# Designing a minibinder against a Microbacterium siderophore-interacting protein

A glutamate on a target helix marked this site, reaching out to hydrogen-bond with the backbone at the start of a binder helix. The target was a siderophore-interacting protein C-terminal domain-containing protein from Microbacterium, and the binder was a 71-residue miniprotein. All structures here were computer models, and every effect on binding was predicted from them rather than measured.

Target sequence: MVRDRTHFLLVGDEGDIAMIHTILRRLPVDAYGQVYIEVDGAKPLPSLAMPEGMVLTWLRRDSRVRRGGSVHDHGALAAGVIDVWLQEWMPDADAAEEPYVIWIGCTASGRVDLLYRDLRARLPMLHVHHPHYDSPR

Starting binder: MDRIEKLIEFFAKKFGVDPSDVKKVFEAFEEVSEETGEPYSINTVLLAYVNGDYGGTSPIDKRIFKRLRKR

The two are predicted to dock like this:
């Protein structure tokens, strides 16, 4: 059996939930990876269908760490999770041999947009997707 | 090795949490990972911990949080 599980990272905000759900429903049954969706936390969170190997984590902006402060700027949690994900899975980009597919929404965040551009420039062999919508201009 | 320590420090700095709390979650993660043999993301577990959401969709998350609650 050839090792061919594709490792997915999907990151977005509340505006990306419908698109992320569409992507999740189209993933291979053996997909593996992580989904992070940044939300303000004021509303009930929907249930999304996805392959068993995918794990969804809600990044709630209204969550408070009593002594660590809170990260409440739009896109700060999404950008942070991309950084720690890369440190965990791709600490040496030249040695990344696992097939990764990264989808980055949260396009209204300038911080996330800069991260996306940096990834495309530094890791041209990586499958990175970024919707081009909702520019604040 | 210092790879693990780098992950703990990087996460703690990035999200403004106490490295000792991050280490506790990592230790529980290591114990469960050895039992299952399936690779799993430590950062997914750490983010759930930071958010106070102790129930992800993964059975591995449930095992890890059960172990942390014993402490």
């Amino acid at each position: 059996m050839v090792r061919d599980r594709t490792h997915f990272l999907l990151v977005g905000d509340e505006g990306d939930i419908a698109m992320i759900h569409t992507i999740l429903r189209r993933l291979p049954v053996d997909a593996y990876g992580q989904v992070y969706i940044e939300v303000d936390g004021a509303k009930p969170l929907p249930s999304l269908a996805m392959p068993e190997g995918m794990v969804l984590t809600w990044l709630r902006r209204d969550s408070r760490v009593r002594r660590g402060g809170s990260v409440h700027d739009h896109g700060a949690l999404a950008a942070g999770v991309i950084d720690v994900w890369l440190q965990e899975w791709m600490p040496d980009a030249d040695a990344a041999e696992e097939p990764y597919v990264i989808w980055i929404g949260c396009t209204a965040s300038g911080r996330v947009d800069l991260l996306y551009r940096d990834l495309r420039a530094r890791l041209p062999m990586l499958h990175v997707h970024h919707p081009h919508y909702d520019s604040p201009r | 090795m210092d790879r693990i320590e780098k992950l703990i420090e990087f996460f703690a700095k990035k999200f403004g949490v106490d490295p000792s709390d991050v280490k506790k979650v990592f230790e529980a993660f290591e114990e469960v990972s050895e039992e299952t043999g399936e690779p799993y993301s430590i950062n997914t577990v750490l983010l759930a911990y930071v958010n106070g959401d102790y129930g992800g969709t993964s059975p591995i998350d449930k095992r890890i949080f059960k172990r942390l609650r014993k402490r």

That glutamate, target Glu88, met binder residues 41 to 43. The binder's third helix continued across the target's strands, while its first helix lay along target Gly80, Asp83, Val84 and Gln87. Each candidate was made from the running best and compared with it.

1. The first candidate combined Pro39Arg, Asn43Leu and Ala48Arg in the binder. Pro39, in a loop, had grazed target Tyr32. On the third helix, Asn43 had hydrogen-bonded to target Glu88 and the Val84 backbone, and Ala48 had brushed target Thr57. The set was predicted to strengthen binding and became the running best. Arg39 lay against target Tyr32 and Trp89 and formed a salt bridge with Glu98. Leu43 nestled among target Tyr36, Val81, Val84 and Trp85, keeping its backbone bond to Glu88, and Arg48 bonded to the target's Leu56 backbone. Leucine plausibly suited that hydrophobic pocket, though no single substitution could be credited.

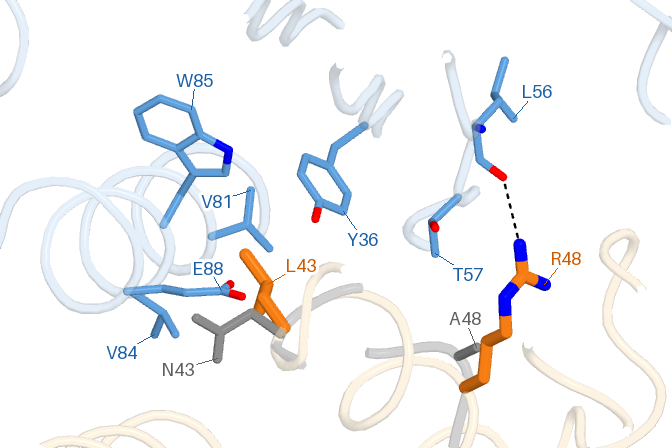
Asn43Leu and Ala48Arg near target Tyr36, Leu56, Val84 and Glu88, with old side chains gray, new ones orange and target residues blue. Only one of the repeated predictions is pictured each time, with dashes for its possible hydrogen bonds; the text counts only contacts that most of the models share.

2. Ser41Phe replaced a loop serine that had touched target Gln34 and hydrogen-bonded to Glu88. Affinity was expected to fall sharply, and the change was dropped. The ring reached target Tyr32 and Trp89, but the hydrogen bond vanished and binder Arg39 no longer packed against Tyr32. This spot probably needed a small polar side chain.

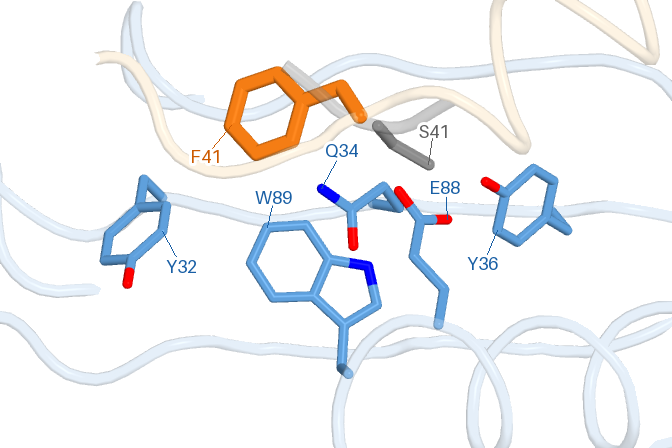
Ser41Phe with target Tyr32, Gln34, Glu88 and Trp89.

3. Asn51Gln lengthened a third-helix side chain that, in the running best, hydrogen-bonded to target Ser63. It was expected to enhance affinity and was carried forward. Gln51 bonded to the backbones of target Trp58 and Arg60, and its own backbone bonded to Arg60. The extra methylene likely brought the amide within better reach of the strand.

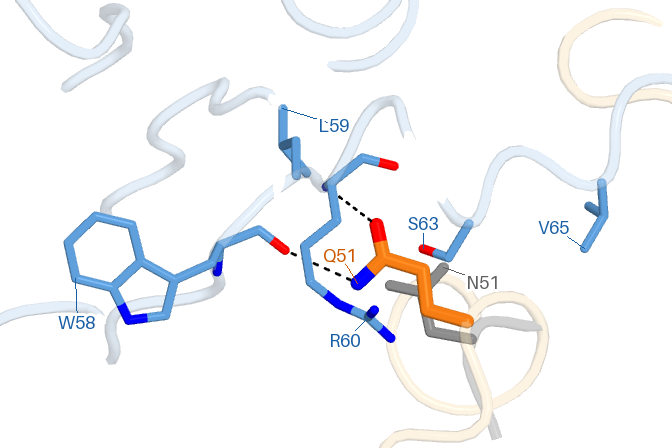
Asn51Gln beside target Trp58, Arg60 and Ser63.

4. Phe10Val and Ile42Lys came with two reversions, Arg39Pro and Gln51Asn. Phe10, on the first helix, had covered target Asp83, Val84 and Gln87, and Ile42 had rested on target Glu88. Arg39 and Gln51 had held their recently gained bonds. Predicted binding weakened, so the running best stood. Val10 reached only target Gln87, Pro39 lacked the salt bridge, and Asn51 returned to target Ser63, while Lys42 kept the contacts of Ile42. Several losses may have added up.

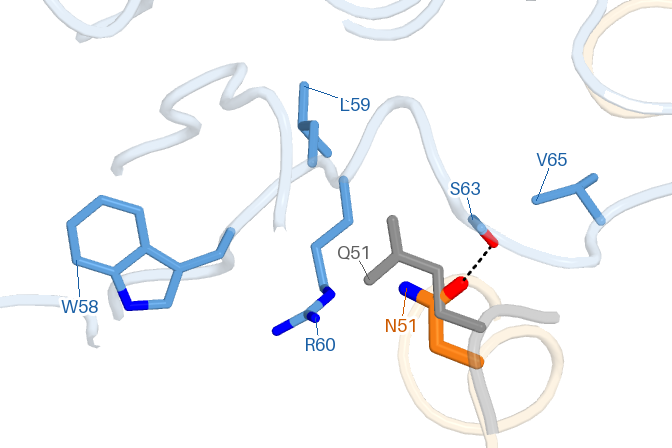
Gln51Asn beside target Trp58, Arg60 and Ser63.

5. Leu47Ile reshaped a third-helix residue that had sat against target Tyr36, Leu59 and Val81. This substitution was predicted to strengthen binding and joined the running best. Ile47 traded target Tyr36 for Thr57, while binder Thr44 gained a backbone hydrogen bond to that tyrosine. Branching closer to the backbone may have seated the helix more snugly on the strands.

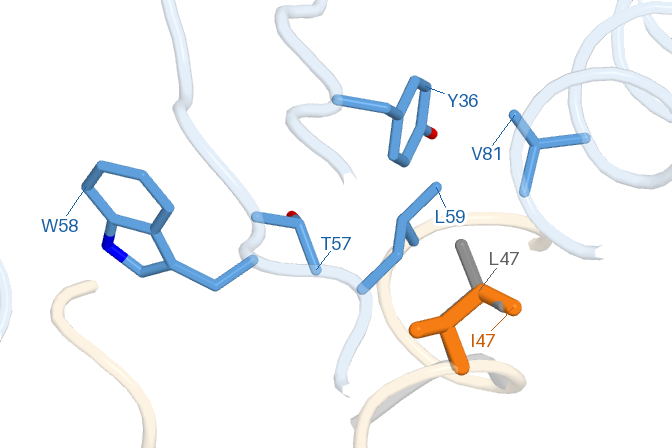
Leu47Ile among target Tyr36, Thr57, Leu59 and Val81.

6. Phe10Lys, Val50Leu and Phe65Leu came next. Phe10 had spanned target Asp83, Val84 and Gln87, the Val50 backbone had bonded to target Arg67, and Phe65, on the fourth helix, had no steady contact. The trio was expected to reduce affinity and was set aside. Lys10 lost target Asp83 despite their opposite charges, neither leucine held the target, and binder Arg39 lost its salt bridge. Losing the aromatic ring was one possible cause.

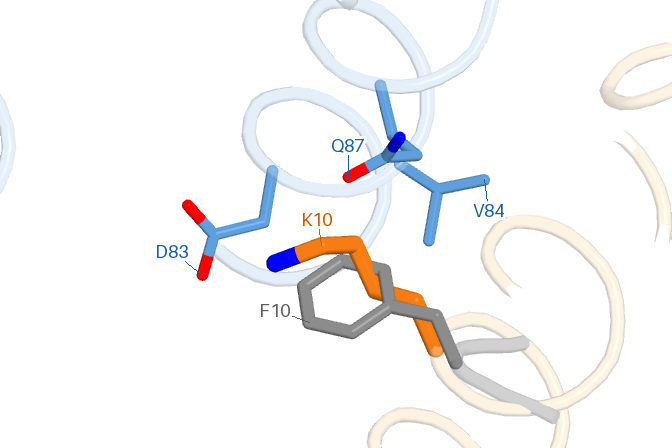
Phe10Lys facing target Asp83, Val84 and Gln87.

7. This candidate carried Arg3Asp, Lys14Ala and Ile42Lys. Arg3, near the binder's N terminus, had touched target Pro91 and bonded to the Glu88 backbone. Lys14, on the first helix, had formed a salt bridge with target Asp83, and Ile42 had leaned on target Glu88. Much weaker binding was predicted, and the candidate was discarded. Asp3 made no lasting contact, Ala14 offered only a backbone bond to target His72, and Lys42 kept its backbone bond without the packing. The cost could have come from any of the three.

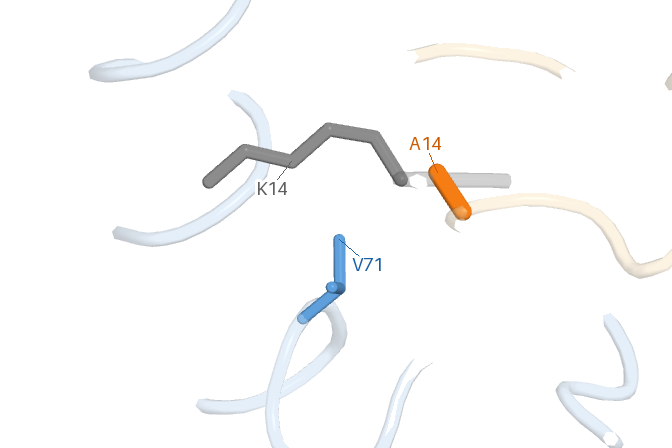
Lys14Ala near target Val71, with the old binder laid onto the new pose.

8. Phe15Tyr, Arg39Leu and Tyr40Phe were tested together. Phe15 had lain on target Leu77, Gly80 and Val81, Arg39 had paired with target Glu98, and Tyr40 had only skimmed the surface. They were predicted to weaken binding and were not kept. Tyr15 moved to target Val65, and Phe40 remained marginal. Leu39 held target Tyr32 and Trp89 and avoided a like-charge encounter with target Arg5, but gave up the salt bridge. That loss, or a hydroxyl ill suited to a nonpolar patch, might explain the result.

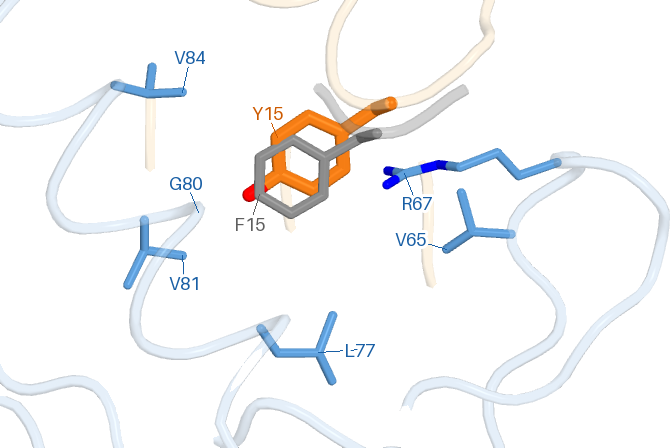
Phe15Tyr with target Val65, Leu77, Gly80 and Val81.

9. Leu7His, Phe10Asn and Gln51Tyr altered both contact helices. Leu7 had touched target Gln87 and Glu88, Phe10 had covered the patch around target Val84, and Gln51 had bonded to the target's strand backbone. Expected affinity dropped steeply, leaving the running best in place. His7 kept the same partners, and Asn10 hydrogen-bonded to target Asp83 and Gln87 but left Val84. Tyr51 rested on target Ser63 and Leu77 without the strand bonds. The new polar contacts apparently could not repay those losses.

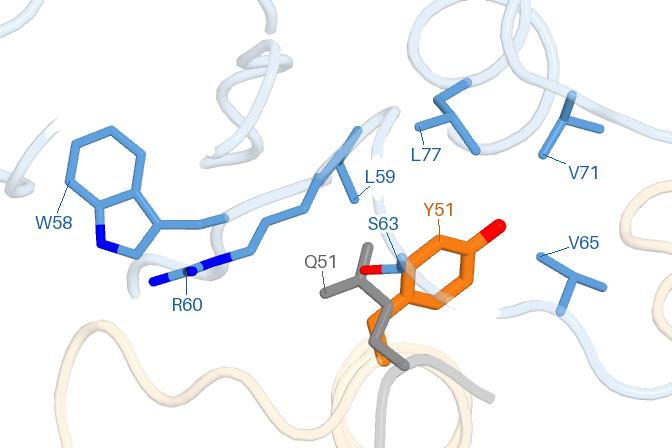
Gln51Tyr near target Trp58, Arg60, Ser63 and Leu77.

10. Ser41Arg put a positive charge where serine had touched target Gln34 and bonded to Glu88. It was predicted to weaken binding greatly and was rejected. Arg41 found no steady partner, binder Ile42 lost its backbone bond to target Glu88, and binder Arg39 lost its salt bridge. As with phenylalanine, bulk here seemed to disturb the surrounding loop.

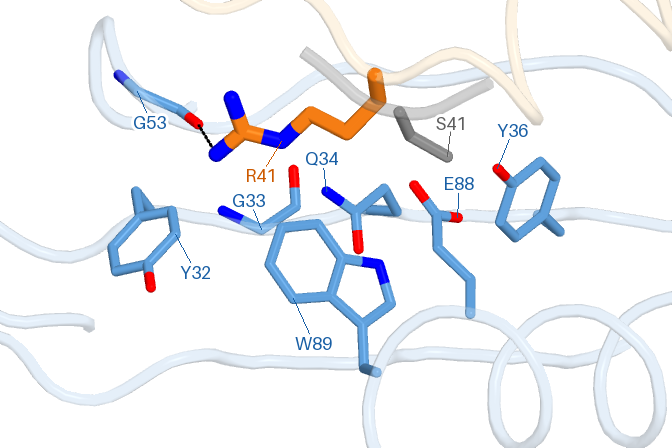
Ser41Arg with target Tyr32, Gln34, Glu88 and Trp89.

11. Lys14Ala, this time alone, removed the side chain that had paired with target Asp83. A large reduction in affinity was expected, so the running best was unchanged. Ala14 merely grazed target Gly80. The salt bridge probably mattered in this setting, where no new contact replaced it.

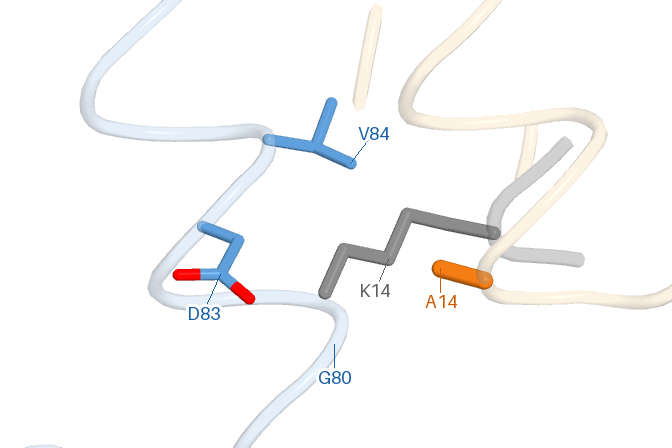
Lys14Ala opposite target Gly80, Asp83 and Val84.

12. Phe10Tyr, Tyr40Trp, Ile42Lys and Arg48Gln formed the next candidate. Phe10 and Ile42 had rested on the target helix, Tyr40 had been peripheral, and Arg48 had bonded to target Thr57 and the Leu56 backbone. Binding was predicted to weaken markedly, and none was retained. Tyr10 preserved its contacts and Trp40 reached target Val55, but Lys42 stopped packing against target Glu88 and Gln48 lost the arginine's bonds. Those last two changes were plausible but unproven causes.

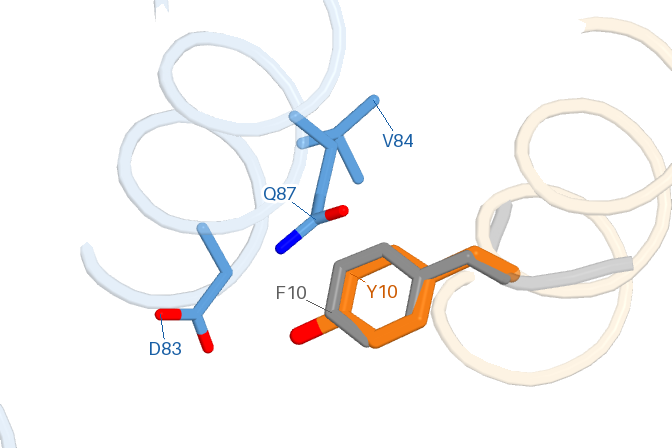
Phe10Tyr against target Asp83, Val84 and Gln87.

13. Ser58Asn changed a binder loop residue with no stable target contact. Predicted affinity was essentially unchanged, and serine stayed. Asn58 only brushed target Val55, presumably too lightly to matter.

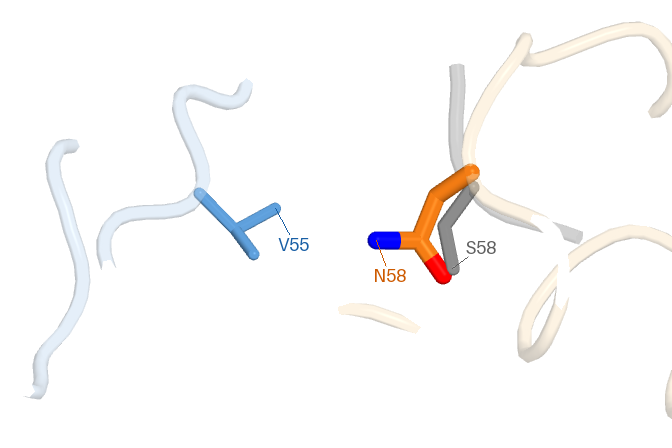
Ser58Asn near target Val55.

14. Arg3Lys, Tyr40Asn and Arg48Val followed. Arg3 had contacted target Glu88 and Pro91, Tyr40 had made glancing contacts, and Arg48 had bonded to target Leu56 and Thr57. The combination was expected to reduce affinity and was left behind. Lys3 gained a salt bridge with target Asp92, but Asn40 lost touch, Val48 made no hydrogen bonds, and binder Arg39 lost its salt bridge. The new charge pair was apparently too little compensation.

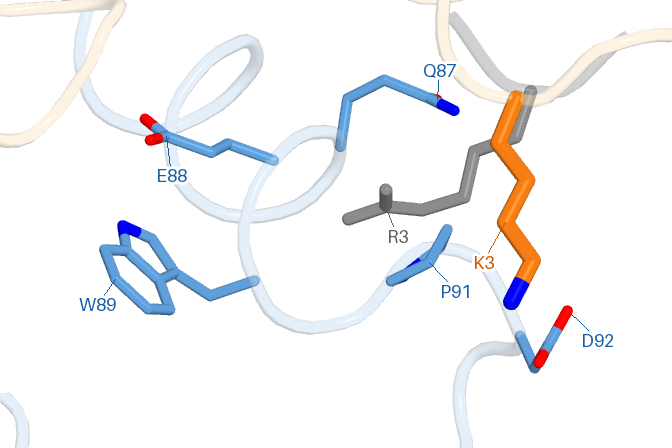
Arg3Lys with target Glu88, Pro91 and Asp92.

15. Arg3Asp and Lys14Ala were combined with Phe11Gly and Ala28Thr. Arg3 had contacted target Glu88 and Pro91, Lys14 had paired with target Asp83, Phe11 had pressed on target Val84, and Ala28, on the second helix, had no steady contact. The four were predicted to strengthen binding and were carried forward. Asp3, Gly11 and Thr28 had no stable target partners, but the Ala14 backbone bonded to target Ser63 and His72. Binder Met1 replaced Leu7 on target Gln87 and Glu88, and binder Lys6 reached target Asp83. Removing the Phe11 ring may have let the first helix resettle and do without Lys14, though no candidate isolated that effect.

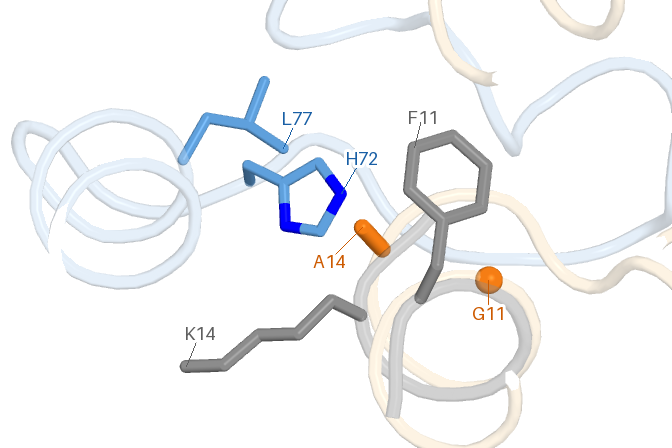
Lys14Ala and Phe11Gly near target His72 and Leu77, with the old binder laid onto the new pose.

16. Arg39Gln, Val50Asn and Asp53Asn introduced three neutral amides. Arg39 had touched target Tyr32 and Trp89 and paired with Glu98, Val50 had grazed target Arg67, and loop residue Asp53 had paired with target Arg60. They were expected to reduce affinity severely and were not adopted. The binder shifted on the target: Gln39 lost contact, the asparagines only skimmed the surface, and Met1 and Lys6 lost packing. Removing two salt bridges was a likely cause.

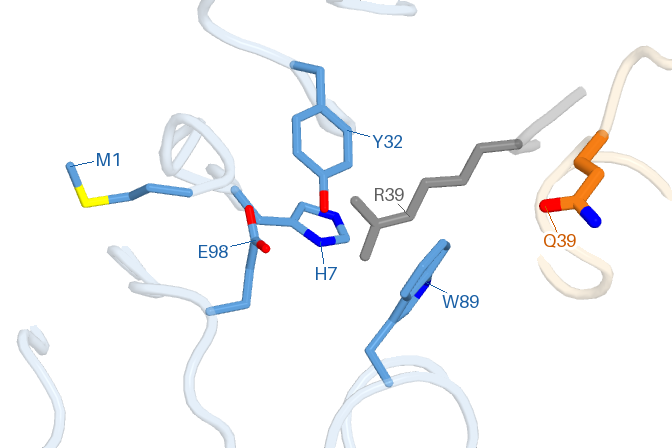
Arg39Gln with target Tyr32, Trp89 and Glu98.

Candidate 15 was the best overall, with a confidently modelled interface and far stronger predicted binding than the start. It carried Arg3Asp, Phe11Gly, Lys14Ala, Ala28Thr, Pro39Arg, Asn43Leu, Leu47Ile, Ala48Arg and Asn51Gln.

Final binder: MDDIEKLIEFGAKAFGVDPSDVKKVFETFEEVSEETGERYSILTVLIRYVQGDYGGTSPIDKRIFKRLRKR

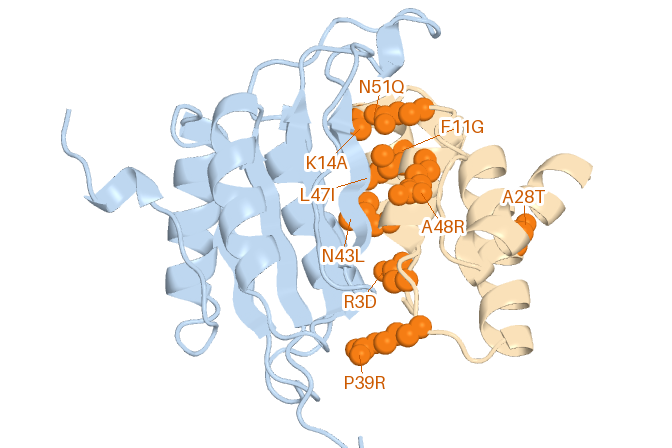
The final complex, with the target pale blue, the binder pale orange and side chains that differ from the start as orange spheres.

The predictions favored a binder that held target Glu88 through a small polar Ser41 and the backbones of Ile42 and Leu43. They favored aliphatic side chains at binder positions 43 and 47, against the hydrophobic surface around target Tyr36, and long hydrogen-bonding ones, Arg48 and Gln51, that reached the target's strand backbone. Salt bridges joined binder Arg39 to target Glu98, binder Asp53 to target Arg60, and a first-helix lysine to target Asp83, with binder Phe10 covering target Val84 nearby. The clearest things to avoid were bulk at position 41 and removing the partner of target Asp83 without a replacement. Candidates with lysine at 42, or that replaced Phe10 or Arg39, also fared worse, though always alongside other substitutions.